# Mutating a nanobody against propanediol dehydratase

The target was propanediol dehydratase from Lactobacillales: MSMVAKPVIVVATDSKGQVLNQILFGIEEEQVAFKVEPTVRENTIASAYQAAISSHFGVGIAFDEKHAILHFKGFPENEPLFIVSVDDNESLMNLGINAARLVKGIPFKNLKKGGDL

The starting binder was this nanobody, numbered sequentially along its chain: QVQLVESGGGLVQPGGSLRLSCAASGSISDLSLVGWYRQAPGEQRESVASMFAIGYTEYADSVKGRFTISRDNAKNTVALQMNSLKPEDTAVYYCHAELGLLYEFEEYWGQGTQVTVSS

Predicted structure:
Amino acid sequence: MSMVAKPVIVVATDSKGQVLNQILFGIEEEQVAFKVEPTVRENTIASAYQAAISSHFGVGIAFDEKHAILHFKGFPENEPLFIVSVDDNESLMNLGINAARLVKGIPFKNLKKGGDL
Amino acid sequence: QVQLVESGGGLVQPGGSLRLSCAASGSISDLSLVGWYRQAPGEQRESVASMFAIGYTEYADSVKGRFTISRDNAKNTVALQMNSLKPEDTAVYYCHAELGLLYEFEEYWGQGTQVTVSS
């Protein structure tokens, strides 16, 4: 039954806190579907990569107490696409936006030092 | 909605080449995934090649190194270059595309084009 449809973006987390909510707001702003799944790896980069492998469009996100990571299944596991601080709400939202934009193939929002205009 | 029309199929000898083309009625750059499937008589339809919006490609093991998917956004086409063709490549080939949306997942199929590899 569940194998009929694969999720578009996979977010691997056991958390239900504000970090997750900020990331999900960004994905929803770009109107792309997601699924939240439990983590199966202790390493955050590995979790994001496994989430990307589980995604129909190859896009995965994971985070820990310090960093949030956006990965794509076509990249080497140790070279995720974006790493941002969980302490920066704008970066978390932009990470979600960029996950959706990765699915769409459109230009990313810049994750610059001190903000992007 | 997107309409897909294939061309380029036909009869070819083993070892020969064919180039399939798929013209889209909507902008191909808006699609999350484009690709080619094939179906031989009595078989299930199988993925042959796919290309993600960012250009990452995947191939069935049976065609790696022989087939190449490409995309021309200016001409709004997807192509499949098929080299070193074998009799087991004989099938109807379908252009396929997908669009990921918040509440739905849409796919589009062409009508199919016959490829026959025979002496």

All structures and outcomes here were computed predictions, and none was tested by experiment.

## CDR1 and the surface around target F57

The first step made the binder mutation S32G in CDR1, which was predicted to improve binding. Serine had rested against target F57, whereas glycine only grazed F57 and V103. Elsewhere, binder L33 reached target H56, binder A53 met target K104, and binder G100 formed a backbone hydrogen bond with target A33, although binder F52 and F105 lost some packing. Glycine's small size and flexibility may have let the loops settle differently. S32G was carried forward.

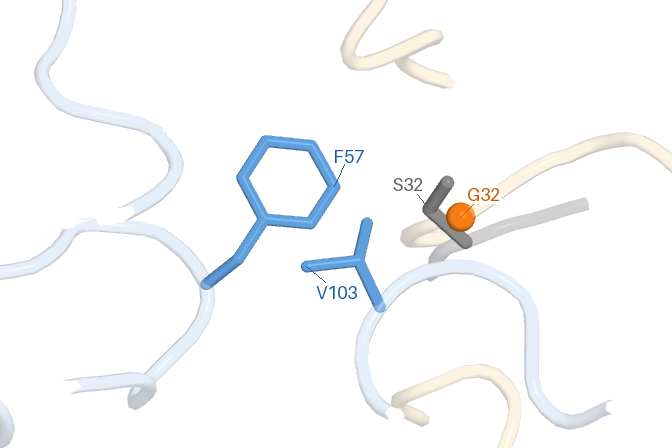
S32G beside target F57 and V103, with the old side chain in gray, the new one in orange and target residues in blue. Only one of the repeated predictions is pictured each time, with dashes for its possible hydrogen bonds; a bond that most other predictions lack is treated as absent in the text.

Given L33F at the next CDR1 position, the model expected binding far weaker than that of the best design so far. Leucine had lain against target H56 and F57, but the phenylalanine variant could not be placed reliably on the target. A rigid ring may have been too large for that space, and leucine stayed.

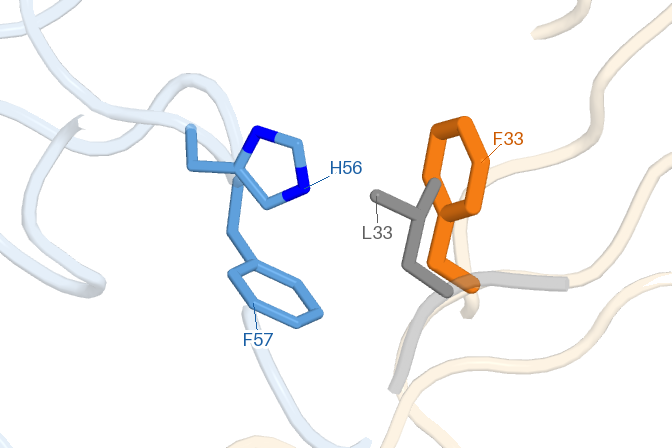
L33F beside target H56 and F57.

## CDR2 and CDR3 around target K73 and Q31

With Y56T in CDR2 and E107D in CDR3, predicted binding went down sharply. Tyrosine had covered target F72 and G74, while threonine reached only F72. The shorter aspartate gave up glutamate's contact with target M1, and binder L102 lost touch with target A33. Reduced reach at either position could have been responsible, and neither mutation was kept.

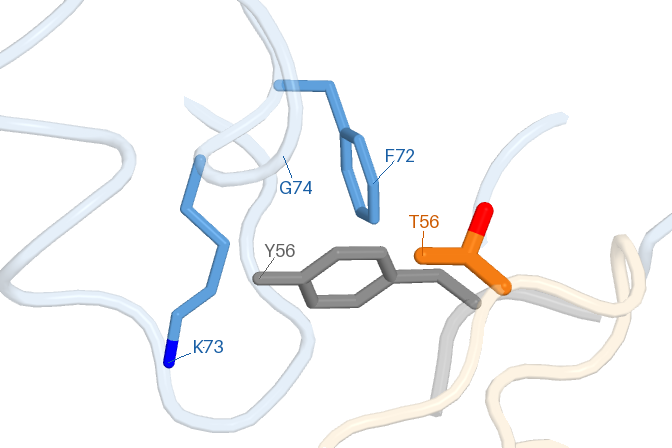
Y56T with target F72, K73 and G74.

Versus the best design so far, the variant with E58D in CDR2 and L102S in CDR3 was predicted to be the weaker binder. Aspartate preserved the salt bridge to target K73, and serine preserved the backbone hydrogen bond to target Q31. What disappeared was leucine's packing across target E28, Q31, V32, A33 and F34. That made L102S the likelier cause, though this step did not separate the two mutations. Both were dropped.

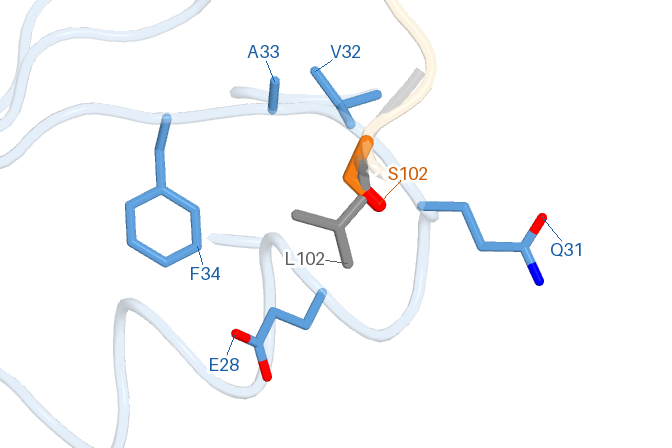
L102S with target E28, Q31, V32, A33 and F34.

On the next prediction, F105L in CDR3 left binding about the same. Phenylalanine had only skimmed target M3 and K6, whereas leucine settled against target F57. Binder F52 also regained target K73, but binder L102 lost target E28 and A33. The gains and losses may have cancelled, and F105 remained.

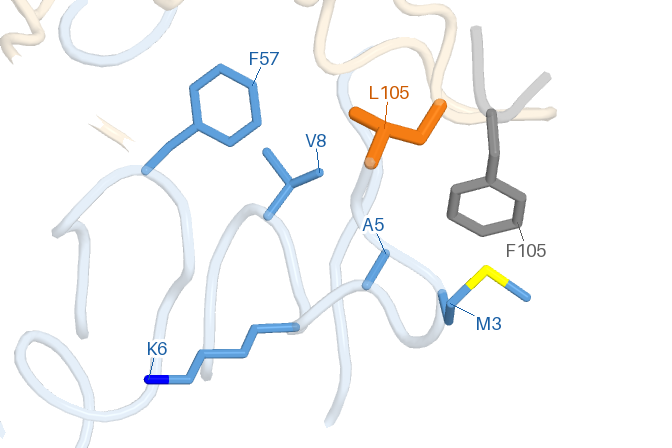
F105L among target M3, A5, K6, V8 and F57.

Combining G32Y in CDR1 with F105M in CDR3 greatly reduced predicted binding. Both original residues had made only glancing contacts, glycine with target F57 and V103 and phenylalanine with target M3 and K6. The variant had no dependable bound arrangement to examine. A tyrosine might have crowded the space left by glycine, but the methionine could not be cleared of blame, and the pair was discarded.

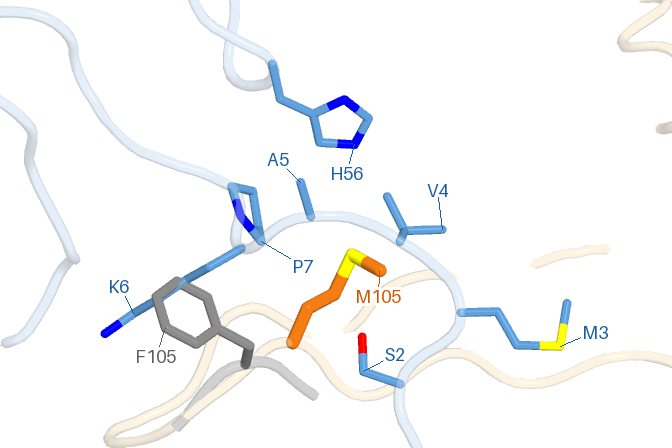
F105M beside target residues S2 through P7 and H56.

Given E58R in CDR2, the model expected severely diminished binding. Glutamate had formed a salt bridge with target K73, and with arginine the binder's placement became uncertain. The charge reversal probably turned attraction into repulsion, a reading consistent with aspartate having kept the bridge earlier. E58 was retained.

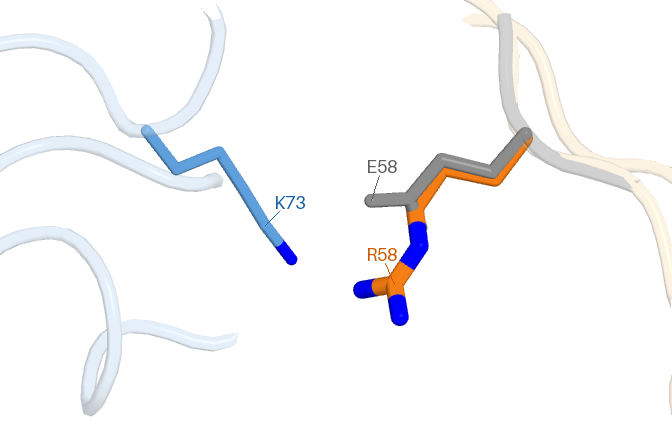
E58R near target K73, with the variant laid onto the earlier design's pose.

Predicted binding fell steeply when Y56G in CDR2 was paired with L102I in CDR3. Tyrosine had leaned on target F72 and G74, and leucine on target E28 and Q31 through F34, but no trustworthy complex emerged for the variant. Glycine removed an aromatic surface, while isoleucine moved a branch closer to the backbone. Either or both could have loosened the fit, and neither was adopted.

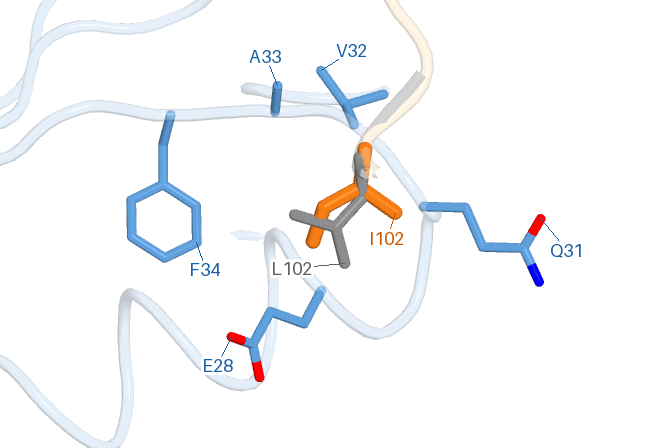
L102I with target E28, Q31, V32, A33 and F34.

## The loops facing target H56, F57 and K104

Compared with the best design so far, the CDR3 variant E98K was modelled as the weaker binder. Glutamate had made a salt bridge to target K6 and had both touched and hydrogen-bonded to target H56. Lysine lay against target V4 and P7 instead. Binder Y37, H96 and L101 gained contacts with that N-terminal stretch, while binder L33 left target H56 and F57, and binder L102 left target V32. The new contacts apparently did not repay the loss of the old ones, so E98 stayed.

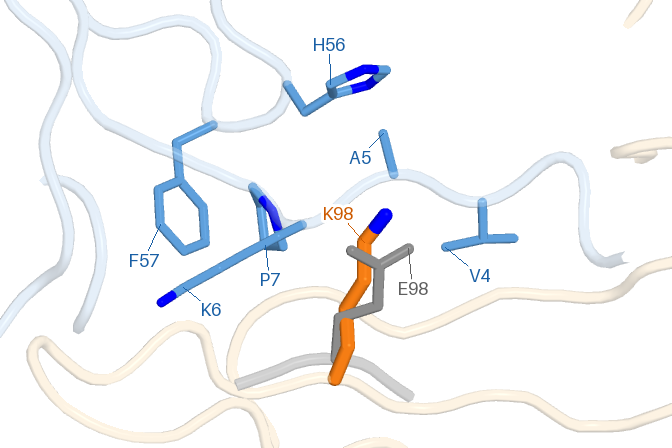
E98K with target V4, A5, K6, P7, H56 and F57.

The next step joined G32N in CDR1 with F105Y in CDR3, and on this prediction the pair made binding stronger. Asparagine sat against target F57 and V103, which glycine had hardly reached, and binder F52 recovered its contact with target K73. Tyrosine remained peripheral, just brushing target K6 and F57. The contacts suggested that a modest side chain at position 32 filled useful space, but neither mutation was tested alone. Both became part of the best design so far.

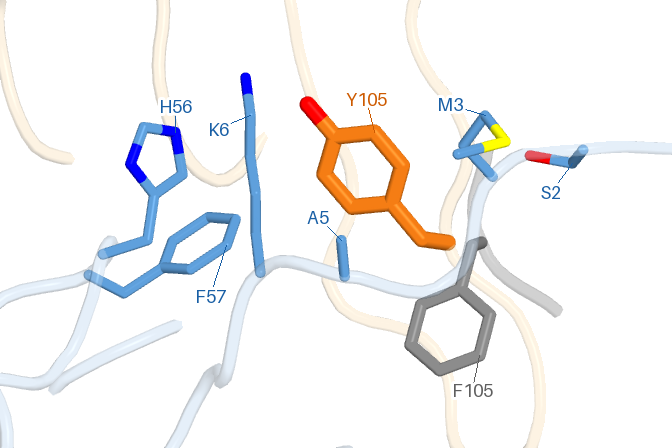
F105Y with target S2, M3, A5, K6, H56 and F57.

Relative to that design, A53Y in CDR2 together with L101W in CDR3 reduced predicted binding by a wide margin. Alanine had fitted against target K104, and leucine had lightly touched target Q31, V32 and A33. The model found no convincing placement for the variant. One or both bulky rings may have kept the surfaces from closing, and the mutations were set aside.

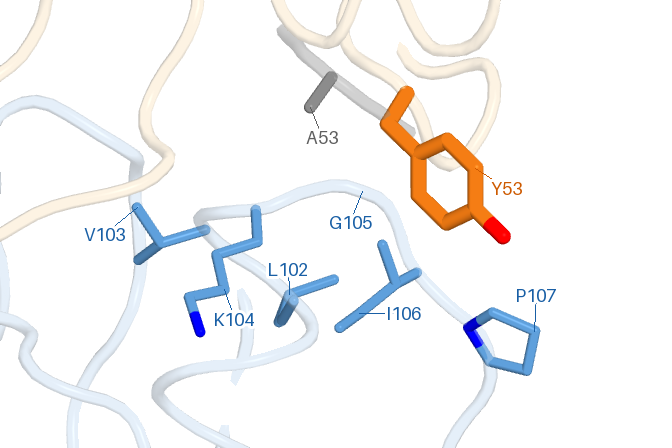
A53Y beside target residues L102 through P107.

With E98W in CDR3, the model expected diminished binding. Glutamate had hydrogen-bonded to target H56 and rested against H56 and F57. Tryptophan instead met target V4, K6 and P7, and the binder shifted. Binder Y37 and H96 gained target V4 and binder Y105 gained target V32, but binder N32 lost target F57 and V103, and binder L33 lost target H56. As with lysine, trading the H56 region for the target's N-terminus seemed a poor exchange, and glutamate was kept.

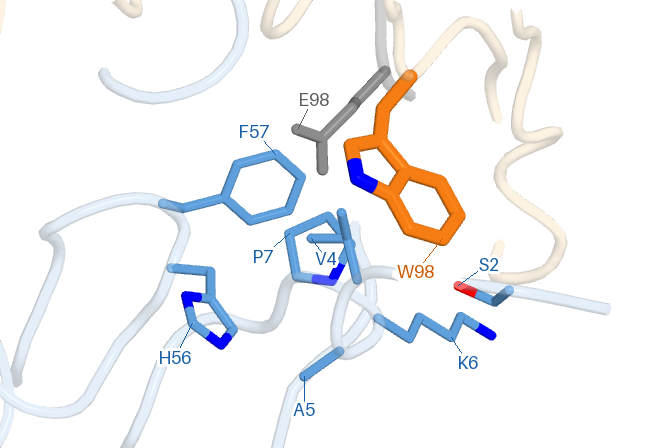
E98W with target S2, V4 through P7, H56 and F57.

## CDR2 along target F72 and K104

Computed binding dropped a long way with the CDR2 pair A53I and Y56N. Alanine had contacted target K104, and tyrosine had spanned target F72, K73 and G74. The variant's position on the target was too uncertain to yield new contacts. Crowding at position 53 and loss of the ring at position 56 were both plausible causes, and neither mutation went forward.

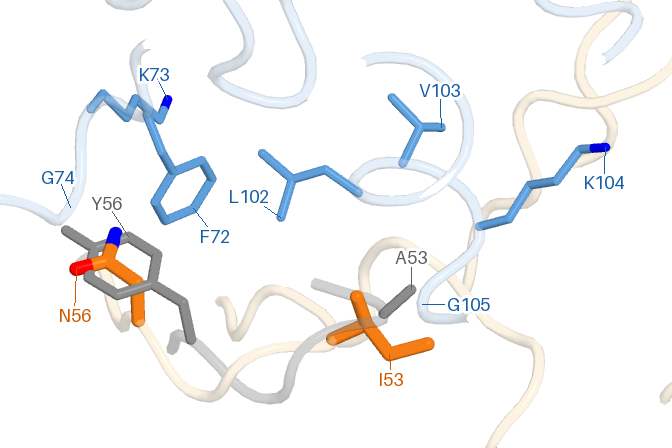
A53I and Y56N with target F72 through G74 and L102 through G105.

Against the best design so far, the Y56V variant was predicted to be the weaker binder. Valine held on to target F72 but did not extend to K73 or G74 as tyrosine had. This mutation came alone, so it gave more direct evidence that a small hydrophobic group was not enough here. The broad face of the ring probably mattered, and Y56 stayed.

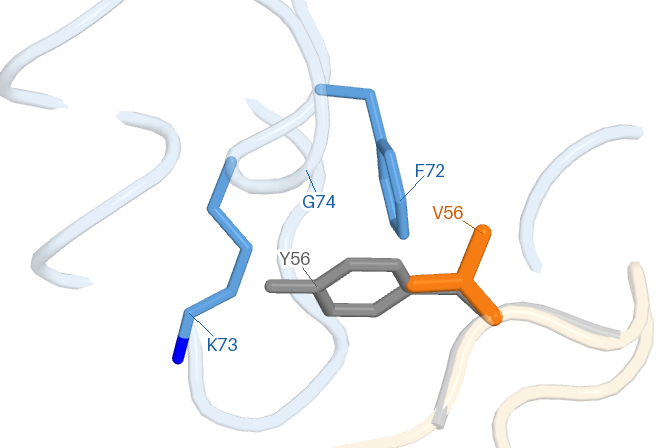
Y56V with target F72, K73 and G74.

According to the next prediction, Y56F in CDR2 with L102V in CDR3 made binding weaker. Phenylalanine reproduced tyrosine's contacts with target F72, K73 and G74. Valine kept the backbone hydrogen bond and packing with target Q31, but gave up target E28, V32, A33 and F34. The contacts pointed to the shortened leucine, although a role for tyrosine's hydroxyl could not be excluded. Both mutations were dropped.

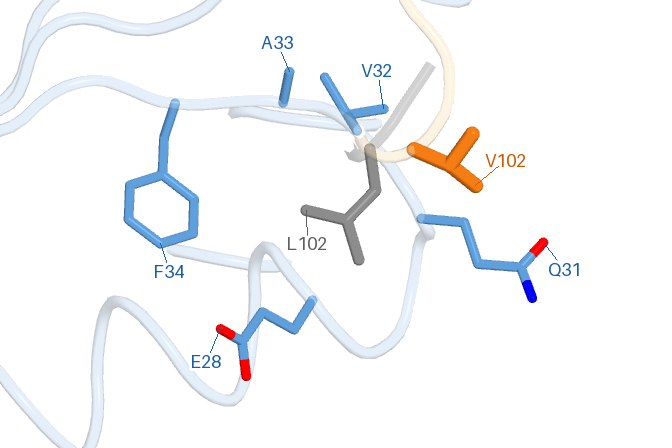
L102V with target E28, Q31, V32, A33 and F34.

Pairing A53G in CDR2 with Y105F in CDR3 cut predicted binding heavily. Alanine's contact with target K104 dwindled to glycine's faint touch on V103, K104 and G105, and binder Y56 lost target K73. Phenylalanine actually sat more firmly on target K6 and F57 than tyrosine had. Alanine's methyl group may have helped seat CDR2, but its loss could not be separated from that of the hydroxyl at position 105. The pair was not kept.

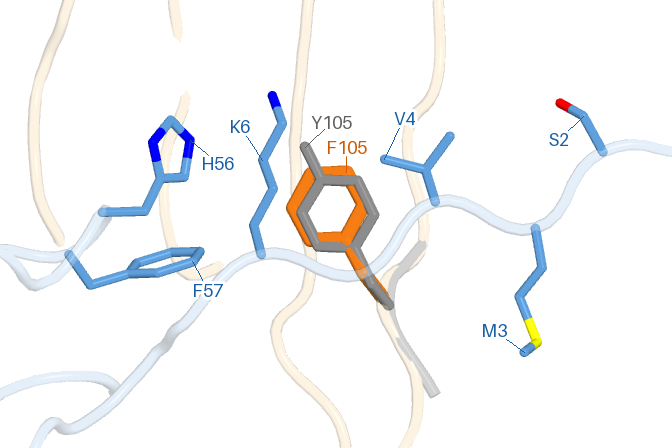
Y105F with target S2, M3, V4, K6, H56 and F57.

## CDR1 at target V103 and CDR3 at target Q31

Given N32V in CDR1, the model expected weaker binding than for the best design so far. Asparagine had touched both target F57 and V103, whereas valine retained only V103. Binder L33 also came away from target H56 and F57, and binder F52 from target K73, while binder Y105 gained target P7. Valine's branching next to the backbone may have disturbed the seating of the loop. N32 was retained.

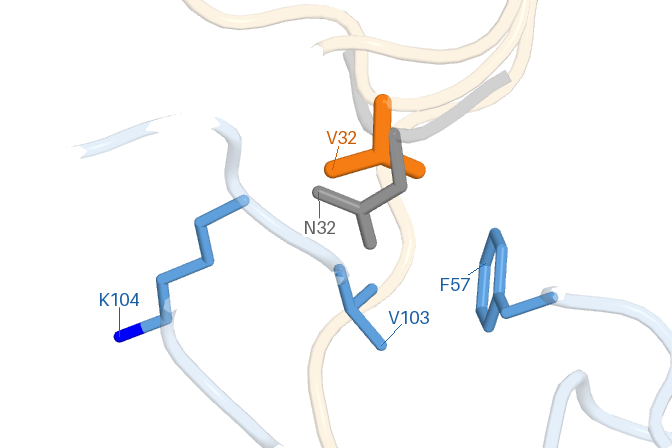
N32V beside target F57, V103 and K104.

With L102V alone in CDR3, predicted binding went down. Valine again kept the backbone hydrogen bond and packing with target Q31 while losing leucine's contacts with target E28, V32, A33 and F34. The mutation was therefore enough to cause a decline without Y56F. As with serine, the side chain seemed too short to cover the patch, and leucine stayed.

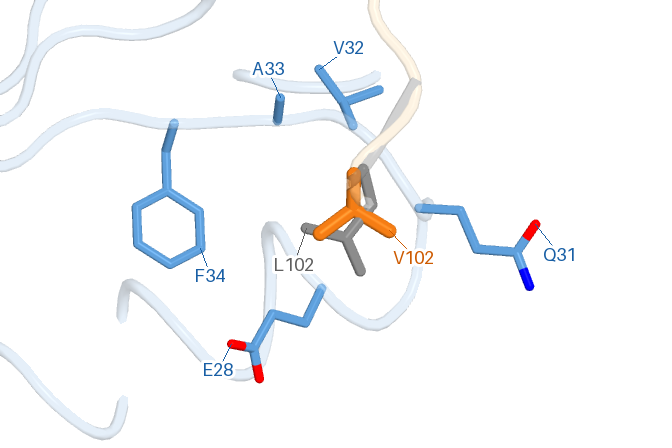
L102V beside target E28 and Q31 through F34.

## The whole interface

The best design overall carried S32N, reached by way of glycine, and F105Y. It was predicted to bind far better than the starting nanobody, with moderate confidence in the modelled interface.

Its sequence was: QVQLVESGGGLVQPGGSLRLSCAASGSISDLNLVGWYRQAPGEQRESVASMFAIGYTEYADSVKGRFTISRDNAKNTVALQMNSLKPEDTAVYYCHAELGLLYEYEEYWGQGTQVTVSS

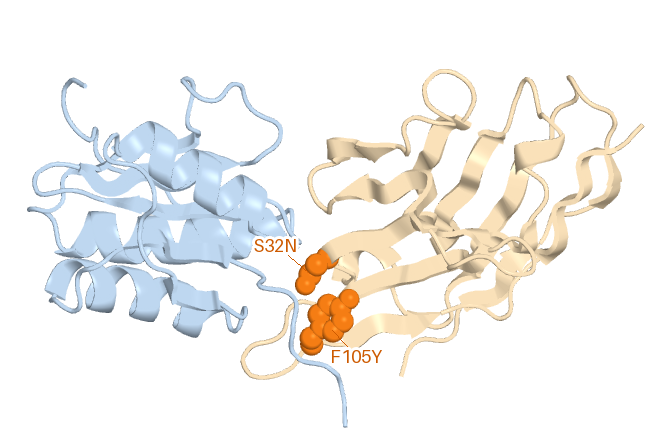
The final complex, with the target in pale blue, the binder in pale orange and the side chains changed by S32N and F105Y as orange spheres.

The predictions favored a binder that surrounded target H56 and F57. Binder L33 and E98 touched both, with the glutamate hydrogen-bonding to H56, while binder N32 and F52 added packing on F57. Position 32 did best with asparagine, alongside tyrosine at 105, and glycine there had beaten serine. Position 105 lay at the edge of the interface and tolerated leucine in place of phenylalanine.

In CDR2, the predictions favored an aromatic ring at 56 across target F72 through G74, an acidic residue at 58 opposite target K73, and probably a small alanine at 53 against target K104. In CDR3, they favored leucine at 102, long enough to span target E28 and Q31 through F34, with backbone hydrogen bonds from binder G100 and L102 to target A33 and Q31. Binder I54 rested on target F72 and L102, but like binder F52 and G100 it was never varied.

The mutations to avoid, on these predictions, were a positive charge at binder position 58 or 98, a bulky ring at 33 or 98, valine at 32, and small side chains at 56 or 102. Tyrosine at 32, tryptophan at 101, isoleucine at 102 and every replacement tried at 53 also fared badly, though only in pairs that left the cause open. New contacts with the target's N-terminus did not compensate for a looser hold around H56 and F57.